The target was the UPF0102 protein COW06_02450, from an unclassified Candidatus Gracilibacteria. Its binding site spanned a sheet of strands and the helices and loops beside it, mixing hydrophobic and charged side chains. The starting design was a largely helical minibinder of 88 residues. All structures and changes in binding came from computation on predicted interfaces, and none was measured.

Target sequence: MTLSSRTVGDKAELLAIDYLQKHDYEIIETNFVASKGGEVDIIAKKDGITVFFEVKYRSSESYGSAVETFSRTKKRRFLFAVRWYCMKQKIKEESVRIDFIAIQKMPTSHRLTHFKNVEMN

Starting binder: DEEEELIAEFEALYREVLEEERRADAASEDDDAGLPVDEFSRDILRRLAAFFEKVERRGADSVLDRLARQGDGPFVLSLIEAAAFVLQ

Predicted complex (target, then binder):
Amino acid sequence: MTLSSRTVGDKAELLAIDYLQKHDYEIIETNFVASKGGEVDIIAKKDGITVFFEVKYRSSESYGSAVETFSRTKKRRFLFAVRWYCMKQKIKEESVRIDFIAIQKMPTSHRLTHFKNVEMN
Amino acid sequence: DEEEELIAEFEALYREVLEEERRADAASEDDDAGLPVDEFSRDILRRLAAFFEKVERRGADSVLDRLARQGDGPFVLSLIEAAAFVLQ
């Protein structure tokens, strides 16, 4: 595993990587940071498509502001980092997908929801 | 009242989300792992995004917190996060 020598940011990313590898995604890079700001949690490839993942972890606490959760600020920086990566790696826009992975902590396990192709055109 | 109408509208969308989740799980590795996000799934995410934007636009923010407390709150919060990614 190419990730054995890297620090994976937190437990959520480890769970997401395990899920993705079991579903035949090739992990290319984790915790990519664009030089002008913005981050992508996981970059992977499947069936010739480069997929950029945002991973969100939520504890069993149900008290987060739903209004604050709806904030869009983080999305704008994410998309900047995606475009930066594609430019440097010369990846065509039609070969790109953006996915969202939500991980919820449960009393004895975790629940993972994979939202595919959440990019807005 | 306006908030109850918004709640009912969300409940209809939520049923569609759950139906898609069940269909995607049954498909296993056919490109629909987890909650579906194919062309069909993207339409539901767009409708959710439009709904949450409407709630925000009307100043009905209390509705979002009410939705998160009903049913499967953590999953509803995940839907809100995914919808936020859809909106520019």
């Amino acid at each position: 595993m190419t990730l054995s020598s890297r620090t994976v940011g937190d437990k959520a990313e480890l769970l997401a990587i395990d899920y993705l590898q079991k579903h035949d995604y090739e992990i290319i890079e984790t915790n990519f940071v664009a030089s002008k700001g913005g981050e992508v949690d996981i970059i992977a490839k499947k069936d010739g498509i480069t997929v950029f993942f945002e991973v969100k972890y939520r504890s069993s606490e149900s008290y987060g502001s739903a209004v604050e959760t709806f904030s869009r600020t983080k999305k704008r920086r994410f998309l900047f980092a995606v475009r930066w990566y594609c430019m440097k790696q010369k990846i065509k826009e039609e070969s790109v997908r953006i996915d969202f992975i939500a991980i919820q902590k449960m009393p004895t396990s975790h629940r993972l929801t994979h939202f595919k192709n959440v990019e807005m055109n | 009242d306006e908030e109850e109408e918004l709640i009912a509208e969300f409940e209809a969308l939520y049923r569609e989300v759950l139906e898609e989740e069940r269909r995607a799980d049954a498909a296993s590795e056919d490109d629909d792992a987890g909650l579906p996000v194919d062309e069909f799934s993207r339409d539901i995410l767009r409708r959710l995004a439009a709904f949450f934007e409407k709630v925000e636009r009307r100043g009905a923010d209390s509705v979002l917190d009410r939705l998160a407390r009903q049913g499967d709150g953590p999953f509803v919060l995940s839907l809100i996060e995914a919808a936020a990614f859809v909106l520019q």

Each variant was compared with its parent, the best design up to that point. Substitutions always refer to the binder, and the partners they touched belong to the target.

The first variant, Leu79Val+Ile80Leu, altered the binder's fourth helix, where Leu79 lay against the target's Phe115 and Ile80 against Thr69 and Phe70. The complex was predicted to form less readily. No reliable pose emerged, so any explanation was tentative, but even conservative changes of hydrophobic shape may have spoiled the fit.

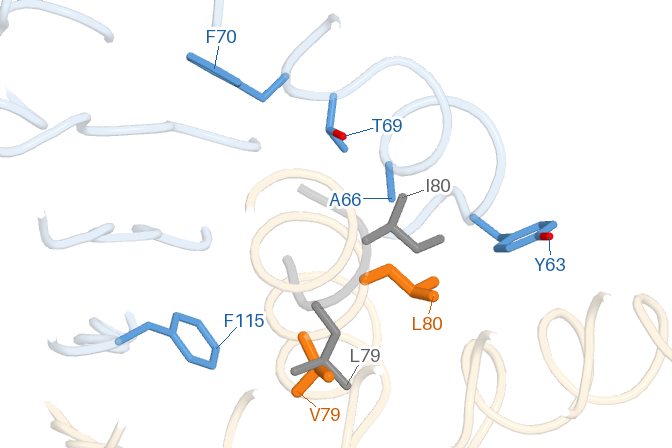
Ile80Leu and Leu79Val near target Thr69, Phe70 and Phe115, with old side chains in gray, new ones in orange and target residues in blue. The close-ups each come from a single predicted structure, whose polar contacts are dashed; the discussion ignores those that don't recur across predictions.

In Leu64Lys+Phe85Leu, the original Leu64, in the third helix, touched the target's Ala66 and Val67. Phe85, in the fourth, sat among Glu54, Lys75, Phe78, Phe100 and Val118. This variant was a weaker predicted binder, and it too could not be placed with confidence. A charge on a nonpolar patch and a smaller side chain in an aromatic pocket were both plausible causes.

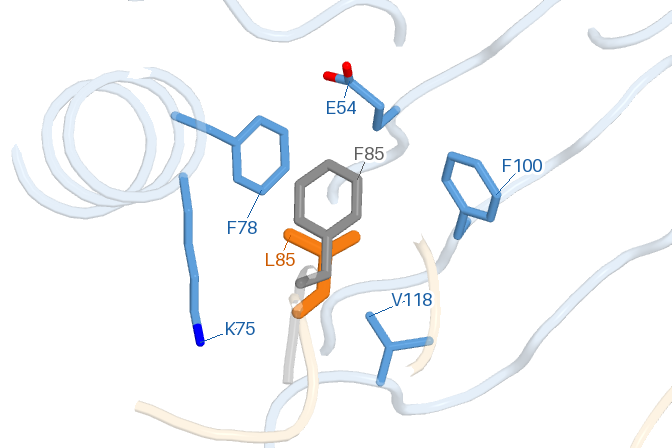
Phe85Leu with target Glu54, Lys75, Phe78, Phe100 and Val118.

Leu64Phe+Val86Gln changed the same leucine along with Val86, which touched the target's Met120 and hydrogen-bonded through its backbone to Lys75. Predicted affinity went up, and the variant became the parent. Phe64 kept the leucine's partners and also reached Phe70. Gln86 retained the Lys75 bond, lay against Val118 and Glu119, and hydrogen-bonded to the Glu119 backbone. Either the wider hydrophobic contact or the added bond could have helped.

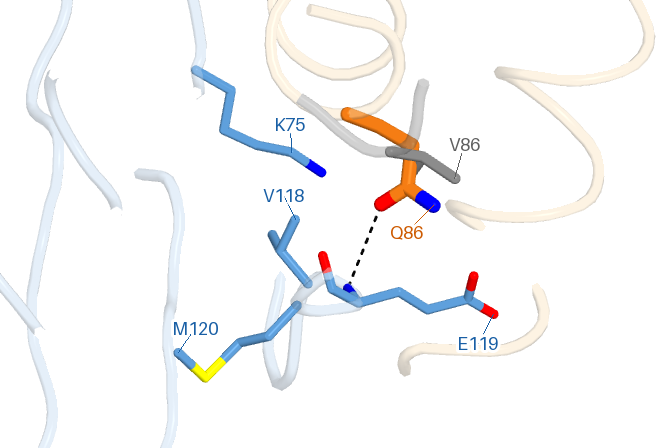
Val86Gln with target Lys75, Val118, Glu119 and Met120.

Next came Asp38Val+Pro74Asp+Gln88Ala. In the new parent, the binder's Asp38 lay in a strand paired with the target's Leu112 and His114, and formed a salt bridge with Arg111. Pro74, early in the fourth helix, made a backbone bond to Arg58, while the terminal Gln88 only grazed the target. The modelled complex formed less readily. Val38 lost the salt bridge and paired with His114 and Lys116 instead, Asp74 sat near the like-charged Glu61, and Ala88 made little contact. Altered pairing and repulsion were both possible costs.

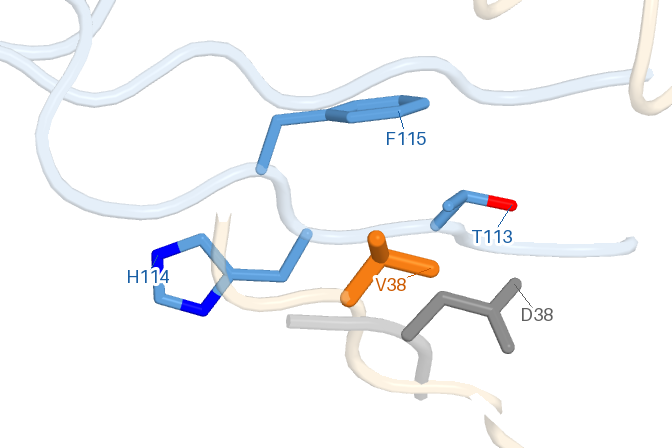
Asp38Val with target Thr113, His114 and Phe115, the old binder laid onto the new pose.

Pro74Phe+Ala83Leu+Phe85Leu replaced three residues of the fourth helix: the proline bonded to the target's Arg58, an alanine that brushed Phe70, and the phenylalanine in the pocket. It was predicted to be a far weaker binder. The pose shifted, with Phe74 against Arg58, Tyr63, Ala102 and Gln104, and Leu83 finding no stable partner. Leu85 no longer reached Phe78 or Phe100, suggesting that leucine filled the pocket poorly, though it was never tested alone.

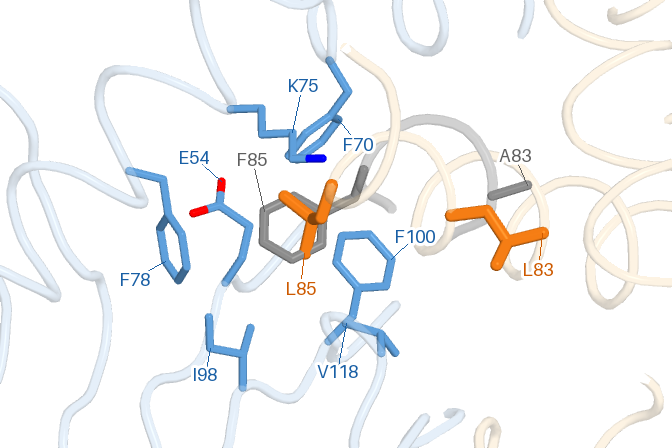
Phe85Leu and Ala83Leu with target Phe70, Phe78, Phe100 and Val118.

Pro36Arg was a single substitution in the binder's strand, where proline made a backbone bond with the target's Leu112. Computed affinity went up, and Arg36 was carried forward. Its backbone bonded to both His110 and Leu112, and the binder's Gly34 also paired with His110. Proline lacks an amide hydrogen, so replacing it probably let the strand pairing extend. The gain came despite the like charge of the target's Arg111 nearby.

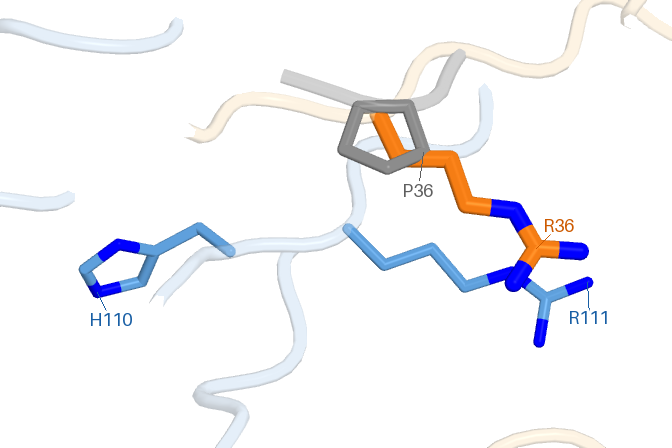
Pro36Arg with target His110 and Arg111.

In Asp72Val+Leu77Val+Gln86Glu, the original loop residue Asp72 formed a salt bridge with the target's Arg111. Leu77, in the fourth helix, touched Arg58, Tyr63 and Ala66, and Gln86 bonded to Lys75 and Glu119. The complex was expected to form far less readily. Val72 lost contact, Val77 fell short of Tyr63, and Glu86 put a negative charge beside Glu119. Poorer charge matching likely contributed, but the effects could not be separated.

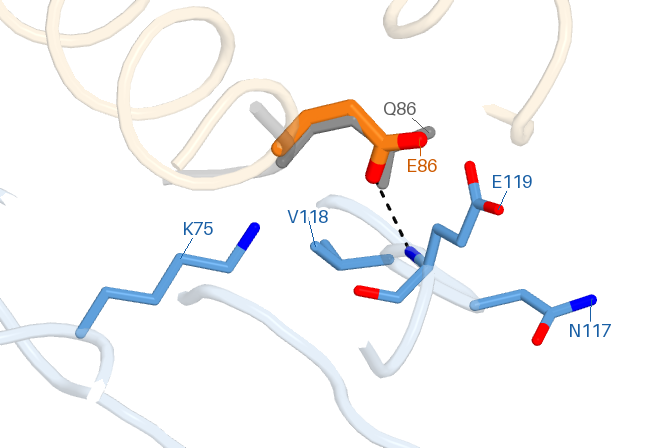
Gln86Glu with target Lys75, Asn117, Val118 and Glu119.

Pro74Glu changed only the proline, which in this parent rested on the target's Gln104. The variant was predicted to bind about equally well, and the parent stayed. Glu74 kept that contact and added a salt bridge with Arg58, while the binder's Phe85 lost contact with Lys74. An exposed salt bridge may gain little over contact with water. Evidently an acidic residue was tolerable here.

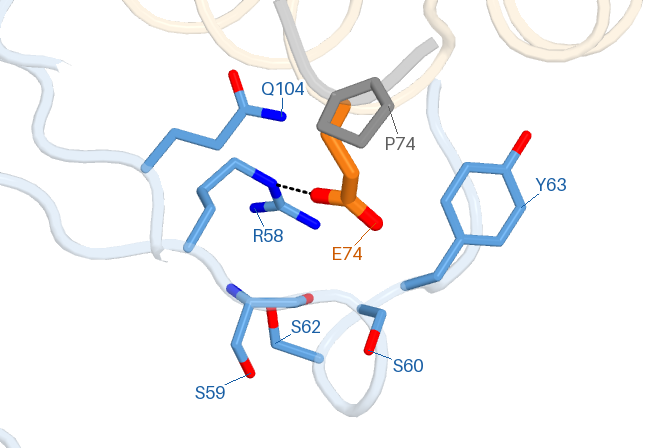
Pro74Glu with target Arg58, Tyr63 and Gln104.

Ala68Arg+Gln88Asn involved two residues with only glancing contacts: Ala68, in the third helix, near the target's Ala66, and Gln88 near Thr73, Lys74 and Lys75. Predicted affinity rose, and both substitutions were kept. Arg68 lay against Ala66 and hydrogen-bonded to the backbone of Gly64, while Asn88 bonded to the backbone of Phe70 and Thr73. Polar groups reaching exposed target backbone probably explained the pair's benefit.

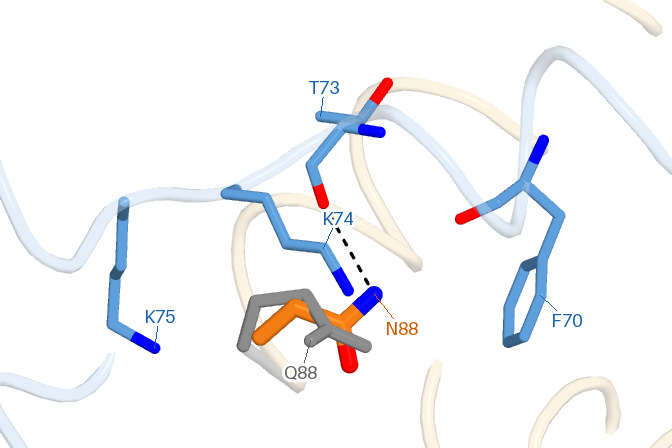
Gln88Asn with target Phe70, Thr73, Lys74 and Lys75.

In Leu35Val+Leu77Gln+Ser78Thr, the strand residue Leu35 had touched the target's His110, Leu77 had touched Arg58 and Ala66, and Ser78 had just brushed Ala102 and Phe115. The modelled complex formed more readily, giving a new parent. Val35 made only light contact, but Gln77 hydrogen-bonded to Thr69 and lay along Arg58 and Tyr63. Thr78 bonded to Arg58 and nestled against Ala102, Thr113 and Phe115. Threonine's hydroxyl and methyl seemed suited to this mixed surface, although no substitution was isolated.

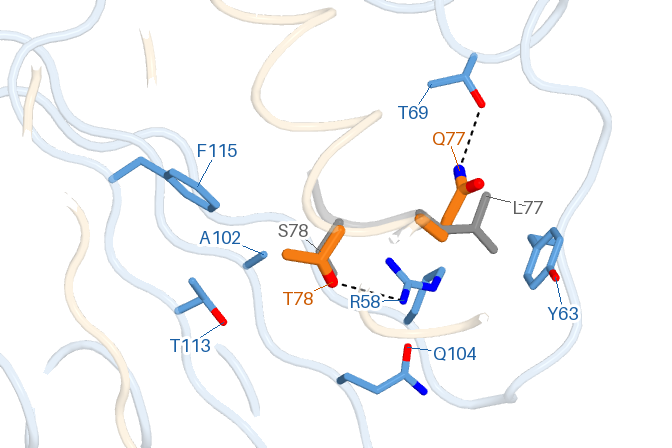
Leu77Gln and Ser78Thr with target Arg58, Tyr63, Thr69, Ala102, Thr113 and Phe115.

Asp38Ile replaced only the strand aspartate that bridged to the target's Arg111 and paired with Leu112 and His114. It was a far weaker predicted binder. Like valine earlier, isoleucine paired with His114 and Lys116 instead. The binder's Glu21 also lost its bridge to Arg111, and its Val37 and Glu39 left Leu112 and Tyr19. Although isoleucine generally favors strands, the aspartate's charge appeared to hold this strand in register.

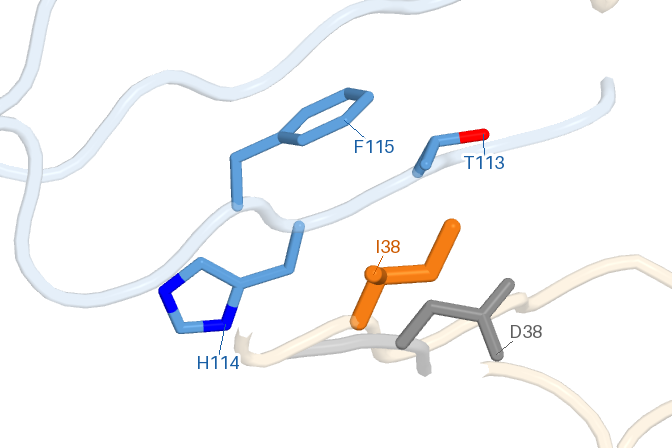
Asp38Ile with target Thr113, His114 and Phe115, the old binder laid onto the new pose.

Glu53Arg reversed a charge in the second helix, at a position with no lasting target contact. Computed affinity went down. Arg53 found no partner either, so direct contacts did not explain the result. Elsewhere, the binder's Pro74 and Thr78 lost their bonds to Arg58, hinting at an indirect effect.

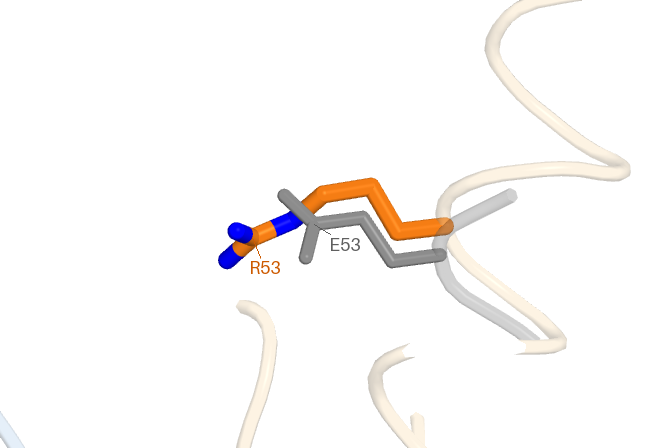
Glu53Arg, with no target residue close enough to be drawn.

In Arg42Pro+Asp61Glu, the second helix's Arg42 had touched the target's Asn117, and the third helix's Asp61 had touched Val67 and bonded to the Ala66 backbone. The complex was predicted to form far less readily. Pro42 still met Asn117, but the binder's nearby Phe40 lost its backbone bond with Lys116, and Glu61 of the binder made no stable contact. Proline may have distorted the backbone, and glutamate may have been too long for the aspartate's role.

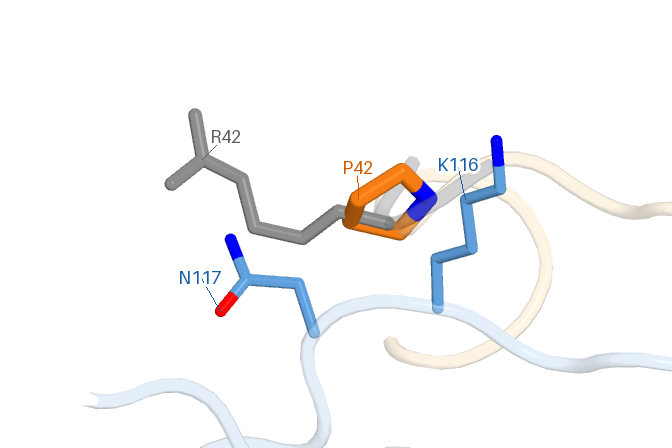
Arg42Pro with target Lys116 and Asn117.

Asp61Asn+Phe64Arg changed that same aspartate and the phenylalanine lying on the target's Ala66 and Phe70. The variant was a weaker binder in the model. Neither new residue held a contact, and the binder's Glu56 and Ala84 also left Phe70. As with lysine earlier, a charged residue at position 64 seemed ill suited to this nonpolar patch, though neither was tested alone.

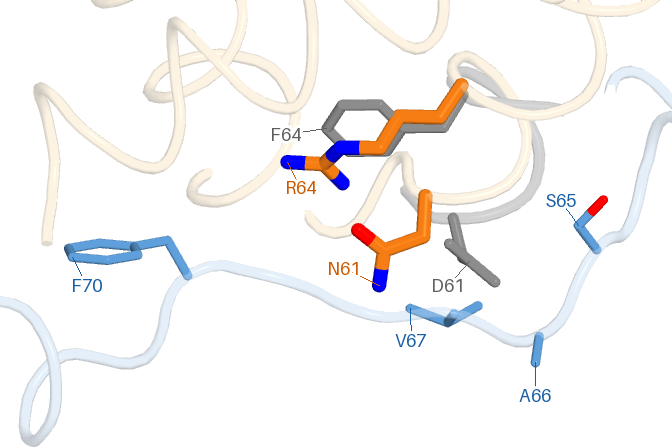
Asp61Asn and Phe64Arg with target Ser65, Ala66, Val67 and Phe70.

In Arg46Glu+Gln77Tyr, the second helix's Arg46 had formed a salt bridge with the target's Glu119, while Gln77 had touched Arg58 and Tyr63 and bonded to Thr69. Predicted affinity fell. Glu46 now faced a like charge. Tyr77 kept the Thr69 bond and touched more surface, but the binder's Pro74 and Thr78 lost their bonds to Arg58. Repulsion, crowding or both could have outweighed the added contact.

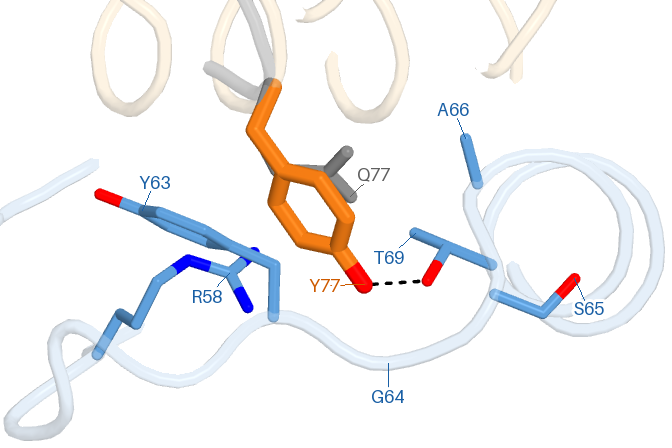
Gln77Tyr with target Arg58, Tyr63, Ala66 and Thr69.

Asp38Arg+Phe85Lys put positive charges in place of the aspartate bridging to the target's Arg111 and the phenylalanine beside Phe78 and Phe100. The complex was expected to form far less readily. Arg38 sat near the like-charged Arg111 and lost its pairing with Leu112. Lys85 gained a salt bridge with Glu54 but left Phe78. The new bridge apparently could not make up for the disturbed strand and the missing ring.

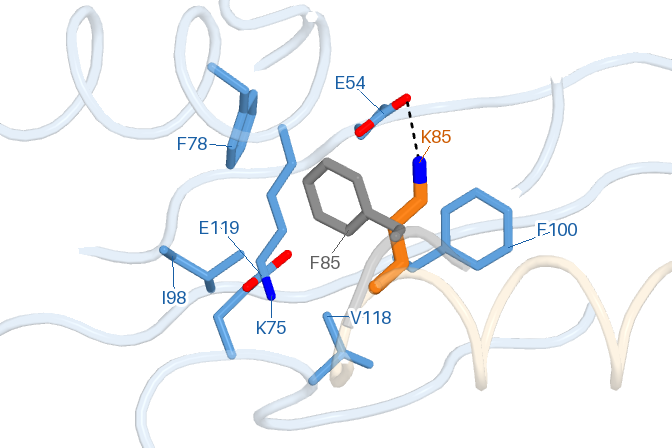
Phe85Lys with target Glu54, Lys75, Phe78, Phe100 and Val118.

The best design overall was therefore the parent produced by Leu35Val+Leu77Gln+Ser78Thr, which also carried Pro36Arg, Leu64Phe, Ala68Arg, Val86Gln and Gln88Asn. It was predicted to bind far better than the starting design, with a confidently modelled interface.

Final binder: DEEEELIAEFEALYREVLEEERRADAASEDDDAGVRVDEFSRDILRRLAAFFEKVERRGADSVFDRLRRQGDGPFVQTLIEAAAFQLN

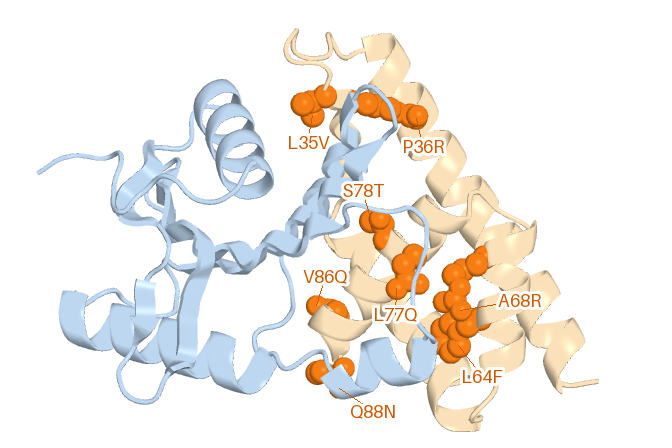
The whole final complex, with the target in pale blue, the binder in pale orange and side chains that differ from the start as orange spheres.

Taken together, the predictions favored a binder strand paired along the target's His110 to Lys116, with arginine rather than proline at binder position 36 and aspartate at 38. These two preferences had support from single substitutions. The binder's Glu21 and Asp72 joined Asp38 around the target's Arg111, and its Arg46 complemented Glu119.

On evidence from combined substitutions, the predictions also favored hydrophobic binder residues on the target's aromatic patches: Phe85 against Phe78 and Phe100, Phe64 and Ile80 against Phe70, and Leu79 against Phe115. Around these, they favored hydrogen-bonding side chains, namely the binder's Asp61, Gln77, Thr78, Gln86 and Asn88, with Arg68 at the rim. They disfavored hydrophobic or positive residues at binder position 38, smaller or charged residues at 85, positive charge at 53 or 64, and acidic residues facing the target's Glu119.